Interviewer: The target is a toxin from Enterococcus, possibly a single domain of it: MDFISKELYFEAFNLSNELIKEVAYYSLENIQQVKCFDIEKYVKEVEDVEFVEYTFQKQLRRRMLGSTSKVYNEVIITTNKELMLERKNFTKMHEVTHYYIDIPKINSNTHTFSDMILENSYFPEE

The starting minibinder is: NRSPAGIYLLRLIANGDILANMANNPSFSPEIREDAREILEETASKIRELIESGELTPEERAEAREYLRELQ

Computed backbone of the complex, before any changes:
Amino acid sequence: MDFISKELYFEAFNLSNELIKEVAYYSLENIQQVKCFDIEKYVKEVEDVEFVEYTFQKQLRRRMLGSTSKVYNEVIITTNKELMLERKNFTKMHEVTHYYIDIPKINSNTHTFSDMILENSYFPEE
Amino acid sequence: NRSPAGIYLLRLIANGDILANMANNPSFSPEIREDAREILEETASKIRELIESGELTPEERAEAREYLRELQ
């Protein structure tokens, strides 16, 4: 099963010290000043990964956090556009983990790791 | 090196794969799975339109046709 519970999702989010050092160097930042945006920019520009925010339709909009897709020689990280901002950033970092750990293991032309919502607490309240 | 049409194709395929994952996930209700299938069919139609548009390279058209075949 590709689902990650909310608690495991938070615990499984982990970027290596080596990645953070590379990001700091690329961004001309101290390691302690590296932010999610800096990591996203590095992965976008150095790894050539596409980041897309997508509005899921109908009932699907309340069930998706994000996904990492291999599509032939390209990788696309998709995030649910309707997530609260802090959760969007956290989701993107989790999907970056799929890019570094899981995508290299895939031999097929297309494959997607999807992370789905078990609760509605990730959406903005009005 | 992909054109805007080629980038659009990659996005459509990624969306299609996400929707297929949702449509085939037994943790979702039948209603949610059917919604995913409906949107997947719309996505497949957009891929077919893109193939016929003449905007894709021969290699990109082959990728698109292969993906549509895998959806069957």

Designer: All the structures and binding effects here come from computation, not from measurement.

Interviewer: What does Asn15Arg do, in the binder's first helix?

Designer: Computed binding goes down sharply. Asn15 rests against the target's Tyr54, and with arginine there the binder has no reliable placement. That leaves no new contacts to explain the loss. The starting design remains the running best.

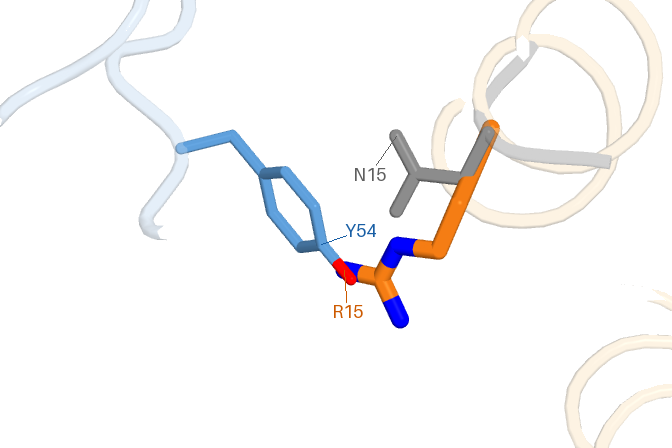
Asn15Arg beside Tyr54, with the old side chain gray, the new one orange and target residues blue. Dashes in these pictures mark polar contacts in a single prediction; the text counts only contacts that most of the models share.

Interviewer: And Asp35Ser/Glu38Gln, in the second helix?

Designer: It is a far poorer predicted binder. Both original acids meet the target's Lys58, Glu38 through a salt bridge, and the mutant's position is uncertain. Removing negative charge beside a lysine could be the cause, but I can't separate the swaps.

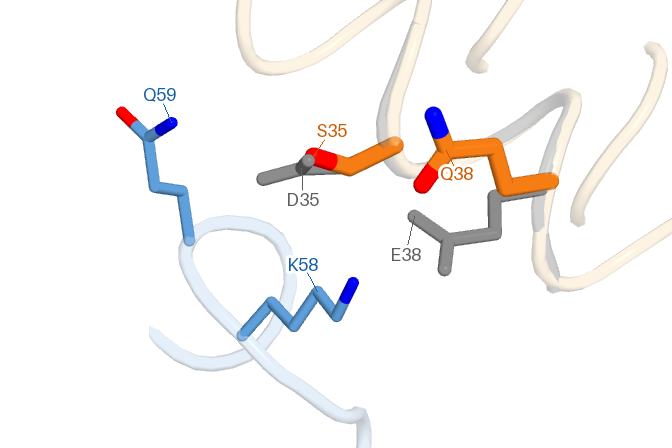
Asp35Ser/Glu38Gln overlaid on the earlier pose, near the target's Lys58 and Gln59.

Interviewer: How about Asp35Asn/Glu63Ser?

Designer: A large predicted loss, again without a dependable pose. Asn35 keeps roughly the shape of aspartate but offers the target's Lys58 no charge. In the binder's third helix, Glu63 lies against the target's Tyr72 and makes a backbone hydrogen bond with it, and serine has much less surface to offer. Either swap could be responsible.

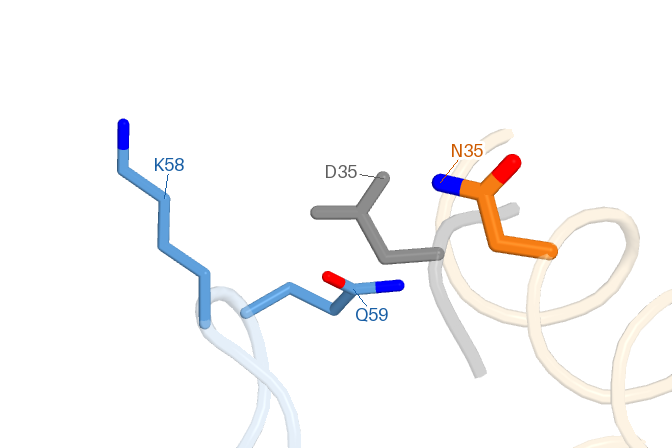
Asp35Asn with the target's Lys58 and Gln59.

Interviewer: What happens with Asp17Thr/Ala36Ile?

Designer: Computed binding falls steeply, and the placement becomes unreliable. Asp17, in the first helix, hydrogen-bonds to both the backbone and side chain of the target's Thr112, which threonine may be unable to reproduce. Ala36, in the second, touches the target's Leu60, where isoleucine might be too bulky.

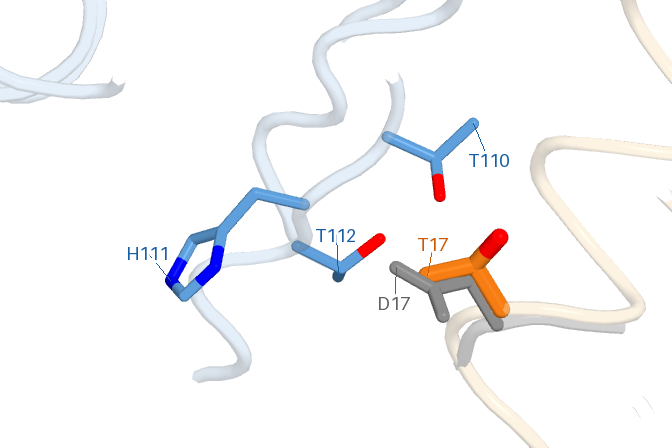
Asp17Thr with the target's Thr110, His111 and Thr112.

Interviewer: What about Tyr67Phe, in the third helix?

Designer: That is a poorer predicted binder. Tyr67 only grazes the target's Tyr72 and Thr110. Without the hydroxyl, the ring settles against Thr110, as does the binder's Asp17, but the binder's Asn21 loses its hydrogen bond to the target's Ser114. The added packing may not make up for that bond.

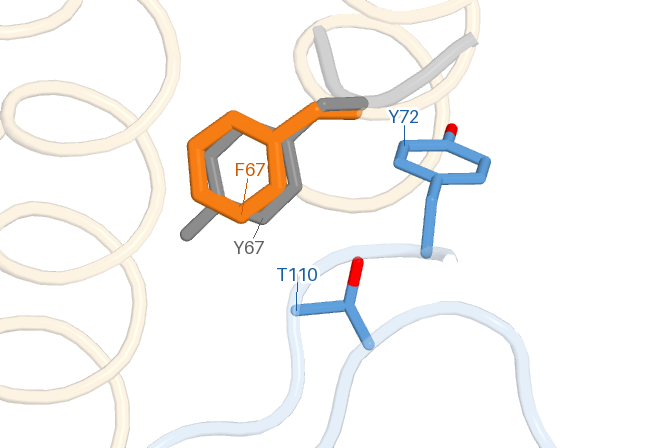
Tyr67Phe with the target's Tyr72 and Thr110.

Interviewer: And Asp17Lys/Leu19Arg, both in the first helix?

Designer: The predicted loss is large, with no trustworthy pose. Lysine reverses the charge at position 17 and cannot accept hydrogen bonds from the target's Thr112. Arginine puts a charge where Leu19 brushes the target's hydrophobic Leu60. Both are plausible causes.

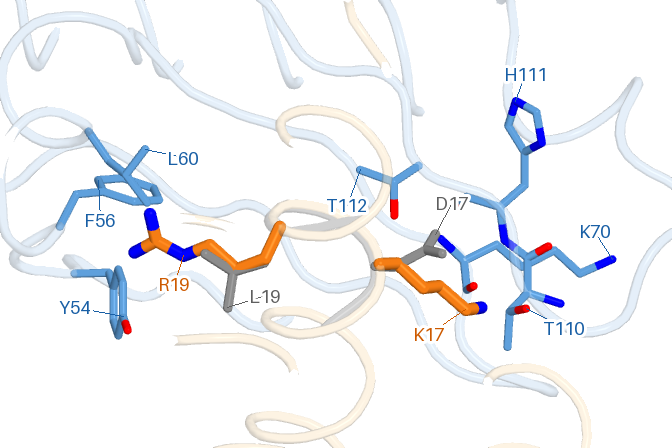
Asp17Lys/Leu19Arg overlaid on the earlier pose, among target residues including Leu60 and Thr112.

Interviewer: What comes of Asn15Arg/Asn25Lys?

Designer: It is a far better predicted binder and becomes the running best. Arg15 extends along the target's Tyr54 and Phe56, where Asn15 reaches only Tyr54. In the loop after the first helix, Lys25 lies against the target's Met116, which Asn25 scarcely reaches. Long side chains like these can cover hydrophobic surface while keeping their charges in water. Since Asn15Arg alone is a large predicted loss, Lys25 matters here, but without Asn25Lys alone I can't tell what the arginine adds.

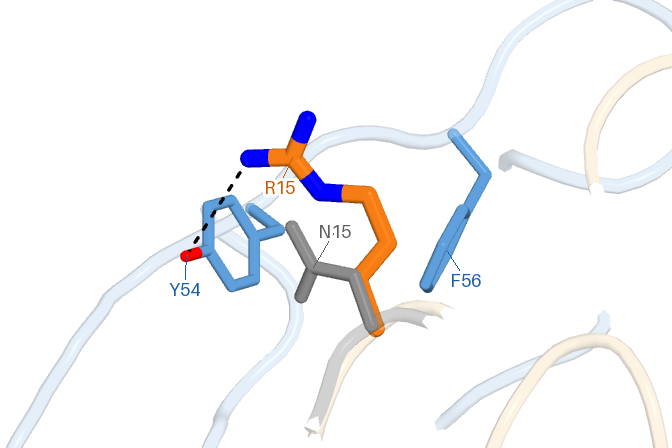
Asn15Arg with the target's Tyr54 and Phe56.

Interviewer: On that background, what does Leu10Gln/Ile13Val do?

Designer: Computed binding drops a long way, and the pose is no longer dependable. In the first helix, Leu10 and Ile13 both cover the target's Val71, and Leu10 also meets its Glu74. Making one polar and the other shorter probably weakens that hydrophobic patch.

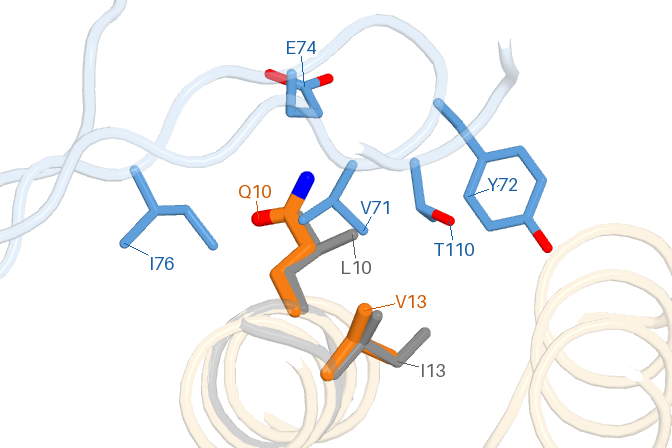
Leu10Gln/Ile13Val overlaid on the earlier pose, near target residues including Val71, Glu74 and Ile76.

Interviewer: And Arg2Lys/Arg15Phe?

Designer: A large predicted loss. Arg2, in the binder's opening loop, forms a salt bridge with the target's Glu74, whereas Lys2 merely touches it. Phe15 keeps the target's Tyr54 but trades Phe56 for Val52. The missing bridge or the relocated packing could each account for it.

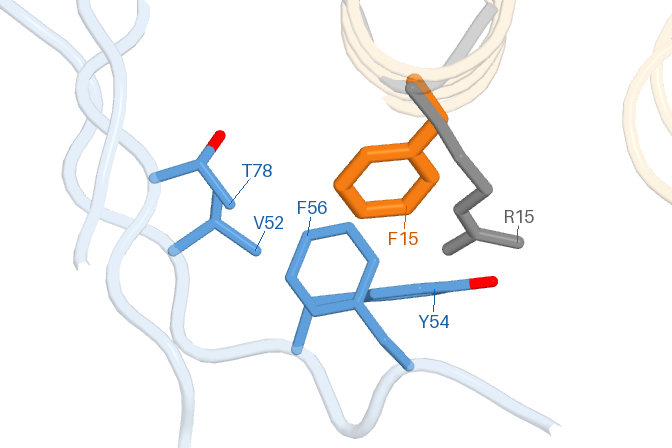
Arg15Phe with the target's Val52, Tyr54, Phe56 and Thr78.

Interviewer: How does Ser29Leu/Asp35Glu fare?

Designer: It is a much poorer predicted binder. Loop position 29 has no lasting target contact either way. In the running best, Asp35 makes a salt bridge with the target's Lys58 and a hydrogen bond with Gln59. The longer Glu35 touches Lys58 and Leu60 and bonds to the Gln59 backbone, but loses the bridge.

The binder also shifts, parting its Asn21 from the target's Thr112 backbone and its Lys25 from Met116, and breaking the bridge from Glu38 to Lys58. The extra length may push it out of register, though Leu29 could also disturb the loop.

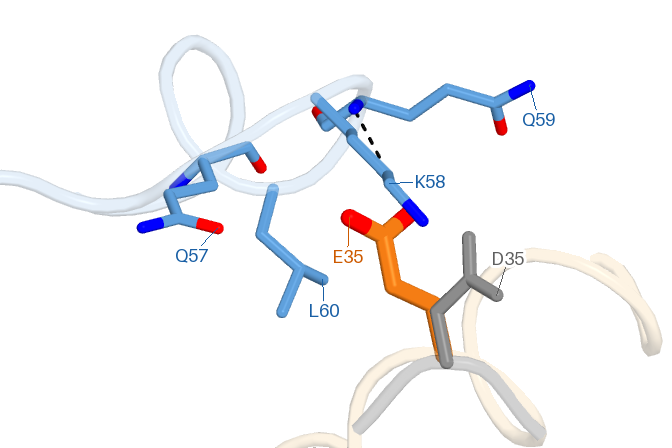
Asp35Glu with the target's Gln57, Lys58, Gln59 and Leu60.

Interviewer: What about Ala14Pro/Glu31Ser?

Designer: Computed binding goes far down, with no clear placement. Ala14 sits against the target's Ile76, while Glu31, in the second helix, only skims its Gln59. I suspect the proline, which tends to kink a helix, but neither swap appears alone.

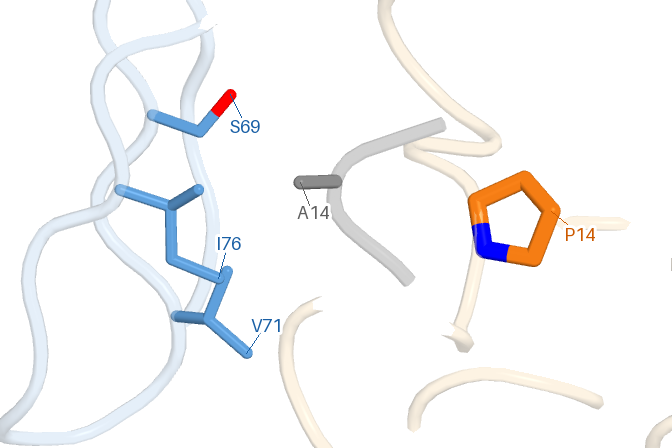
Ala14Pro overlaid on the earlier pose, near the target's Ser69, Val71 and Ile76.

Interviewer: And Lys25Phe?

Designer: That brings a large predicted loss and an uncertain pose. Lys25 lies along the target's Met116, and an aromatic ring would ordinarily suit a methionine. Perhaps this loop position needs lysine's flexibility or its charge.

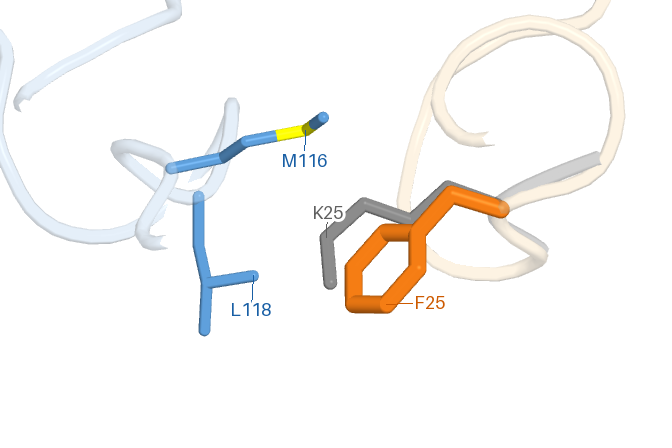
Lys25Phe overlaid on the earlier pose, near the target's Met116 and Leu118.

Interviewer: What does Ile13Met/Ser27Asp give?

Designer: A far poorer predicted binder that lacks a reliable placement. Methionine replaces the branched Ile13 against the target's Val71 with a floppier chain. Aspartate adds a charge where the loop's Ser27 just reaches the target's hydrophobic Leu118. Either might fit badly.

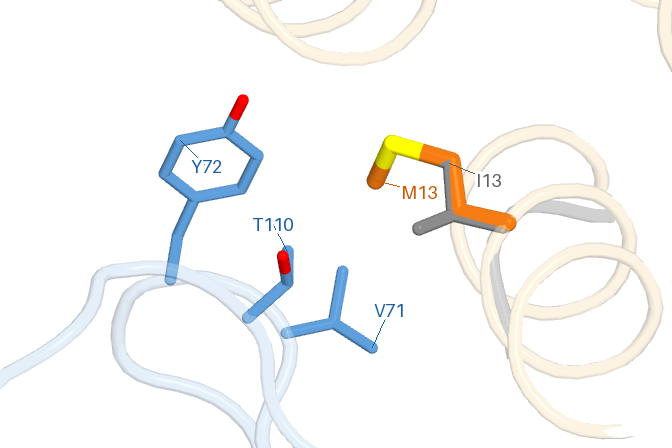
Ile13Met overlaid on the earlier pose, near the target's Val71, Tyr72 and Thr110.

Interviewer: How about Lys25Met?

Designer: Computed binding goes down heavily, and the pose is again in doubt. Methionine is long and flexible like lysine, so shape alone seems insufficient beside the target's Met116. Asparagine, phenylalanine and methionine all do badly here alongside Arg15, and all lack a positive charge. That points to the charge, although no salt bridge from Lys25 confirms it.

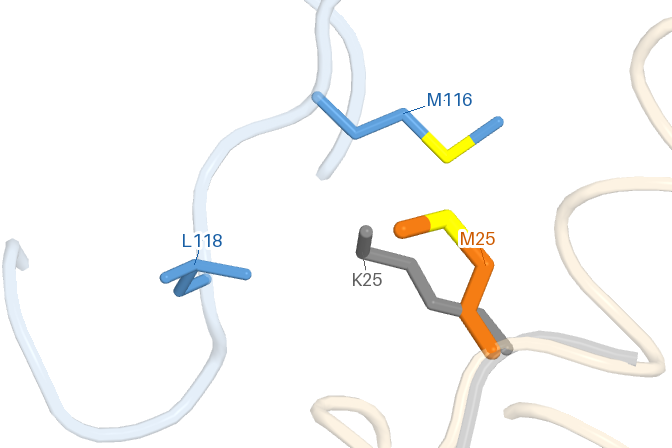
Lys25Met overlaid on the earlier pose, near the target's Met116 and Leu118.

Interviewer: And Ile7Lys, early in the first helix?

Designer: It gives a predicted gain and is carried forward in the running best. Ile7 grazes the target's Glu50, and Lys7 grazes Glu74 instead. Elsewhere, the binder's Arg2 gains a hydrogen bond to the target's Asn73, Arg11 settles against Glu50, and Glu31 bonds to Gln59. A positive charge near those target glutamates probably helps, even without a direct bridge.

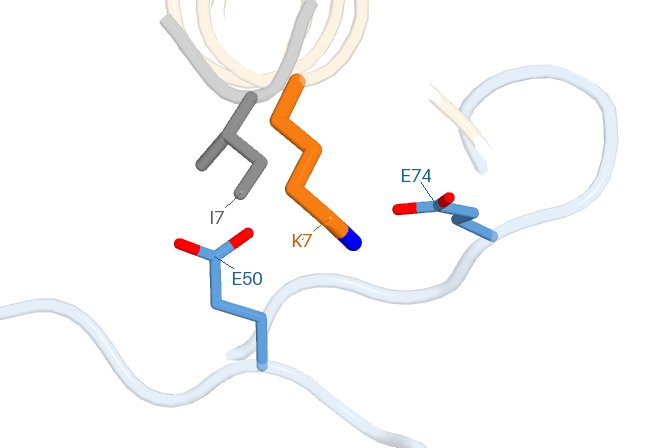
Ile7Lys with the target's Glu50 and Glu74.

Interviewer: What does Asp17Ala do to that design?

Designer: It causes a large predicted loss. Alanine hardly reaches the target's Thr112, and the hydrogen bonds to its backbone and side chain disappear. This single swap isolates Asp17 and suggests those bonds are an anchor, consistent with the mutants carrying threonine or lysine there.

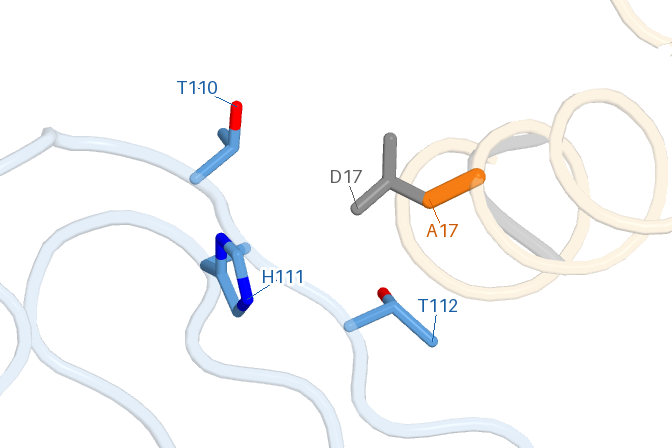
Asp17Ala with the target's Thr110, His111 and Thr112.

Interviewer: And Lys7Glu/Glu42Arg?

Designer: The mutant is a much poorer predicted binder, with no settled pose. Glu7 puts a negative charge near the target's Glu74, where repulsion is plausible. But the second helix's Glu42, which lightly touches the target's Gln57, reverses its charge too, so the cause stays open.

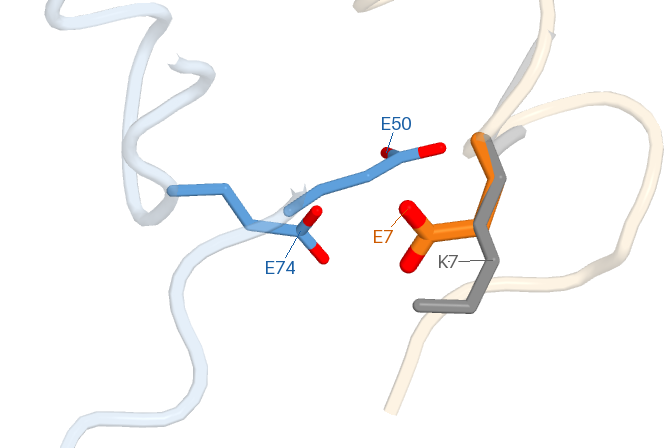
Lys7Glu overlaid on the earlier pose, near the target's Glu50 and Glu74.

Interviewer: What about Glu38Ser?

Designer: Computed binding is essentially unchanged, and the running best keeps Glu38. Serine gives up the salt bridge and only brushes the target's Lys58, while the binder's Glu31 loses its hold on Gln59. Those contacts seem dispensable here, perhaps because Asp35 still offers Lys58 a nearby acid.

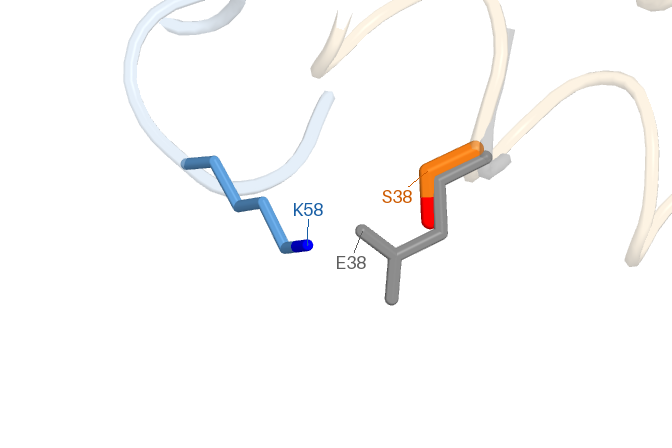
Glu38Ser with the target's Lys58.

Interviewer: And Tyr67Lys?

Designer: Computed binding goes down. Lysine loses tyrosine's light contact with the target's Tyr72 and Thr110. Farther away, the binder's Arg2 loses its bond to the target's Asn73, and Glu31 and Asp35 each lose contacts with Gln59. Since phenylalanine is also a predicted loss, tyrosine may help seat the whole binder, though its slight contacts don't show how.

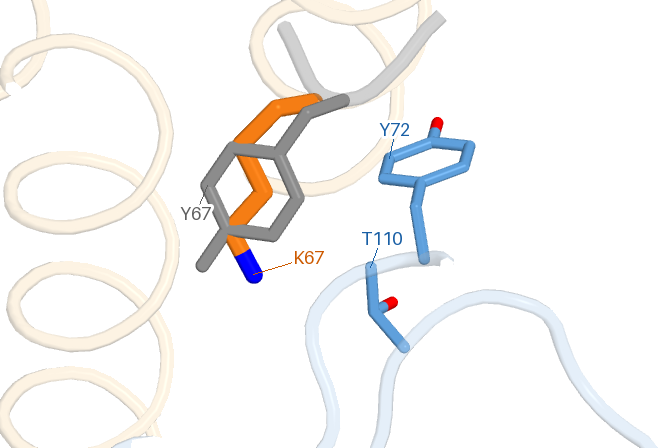
Tyr67Lys with the target's Tyr72 and Thr110.

Interviewer: Which design is best overall?

Designer: Ile7Lys/Asn15Arg/Asn25Lys, a far better predicted binder than the start, with a confidently modelled interface. Its sequence is: NRSPAGKYLLRLIARGDILANMANKPSFSPEIREDAREILEETASKIRELIESGELTPEERAEAREYLRELQ

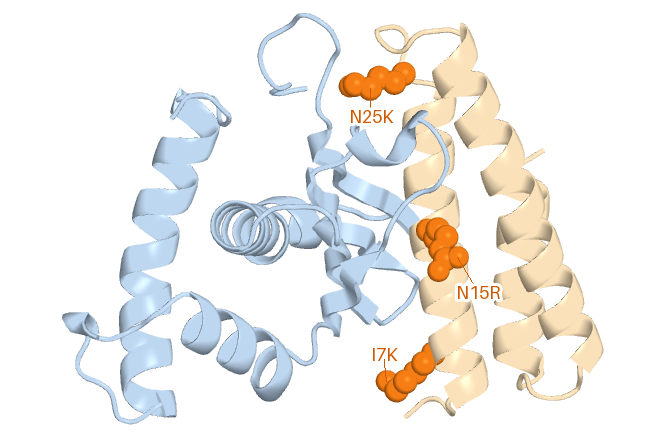
The whole final complex, with the target pale blue, the binder pale orange and side chains that differ from the start as orange spheres.

Interviewer: So what does this target want from a binder?

Designer: The predictions favor a first helix with a hydrophobic face: Leu10 and Ile13 on the target's Val71, a small Ala14 on Ile76, Ile18 against Phe56 and Met64, and Met22 against Leu60 and Met116. That helix also needs polar anchors, most clearly Asp17 on the target's Thr112, with Asn21 bonding to Thr112 and Ser114.

They favor positive side chains at binder positions 2, 7 and 11, near the target's Glu50 and Glu74. They also favor Arg15 on the target's Tyr54 together with Lys25 on Met116.

The binder's Phe28, Ile32, Ala36 and Ile39 cover the target's stretch from Gln57 to Arg63. A short acid at binder position 35 appears to suit Lys58 and Gln59, though it is only ever changed alongside another swap, while position 38 tolerates serine. In the third helix, Glu63 and Glu66 hold the target's Tyr72, and tyrosine is preferred at 67.

The predictions argue against removing Asp17, replacing Tyr67, or pairing Arg15 with an uncharged residue at 25. Less certainly, because the evidence comes from paired swaps, they discourage an acid at 7, proline at 14, and polar or reshaped side chains at 10 and 13.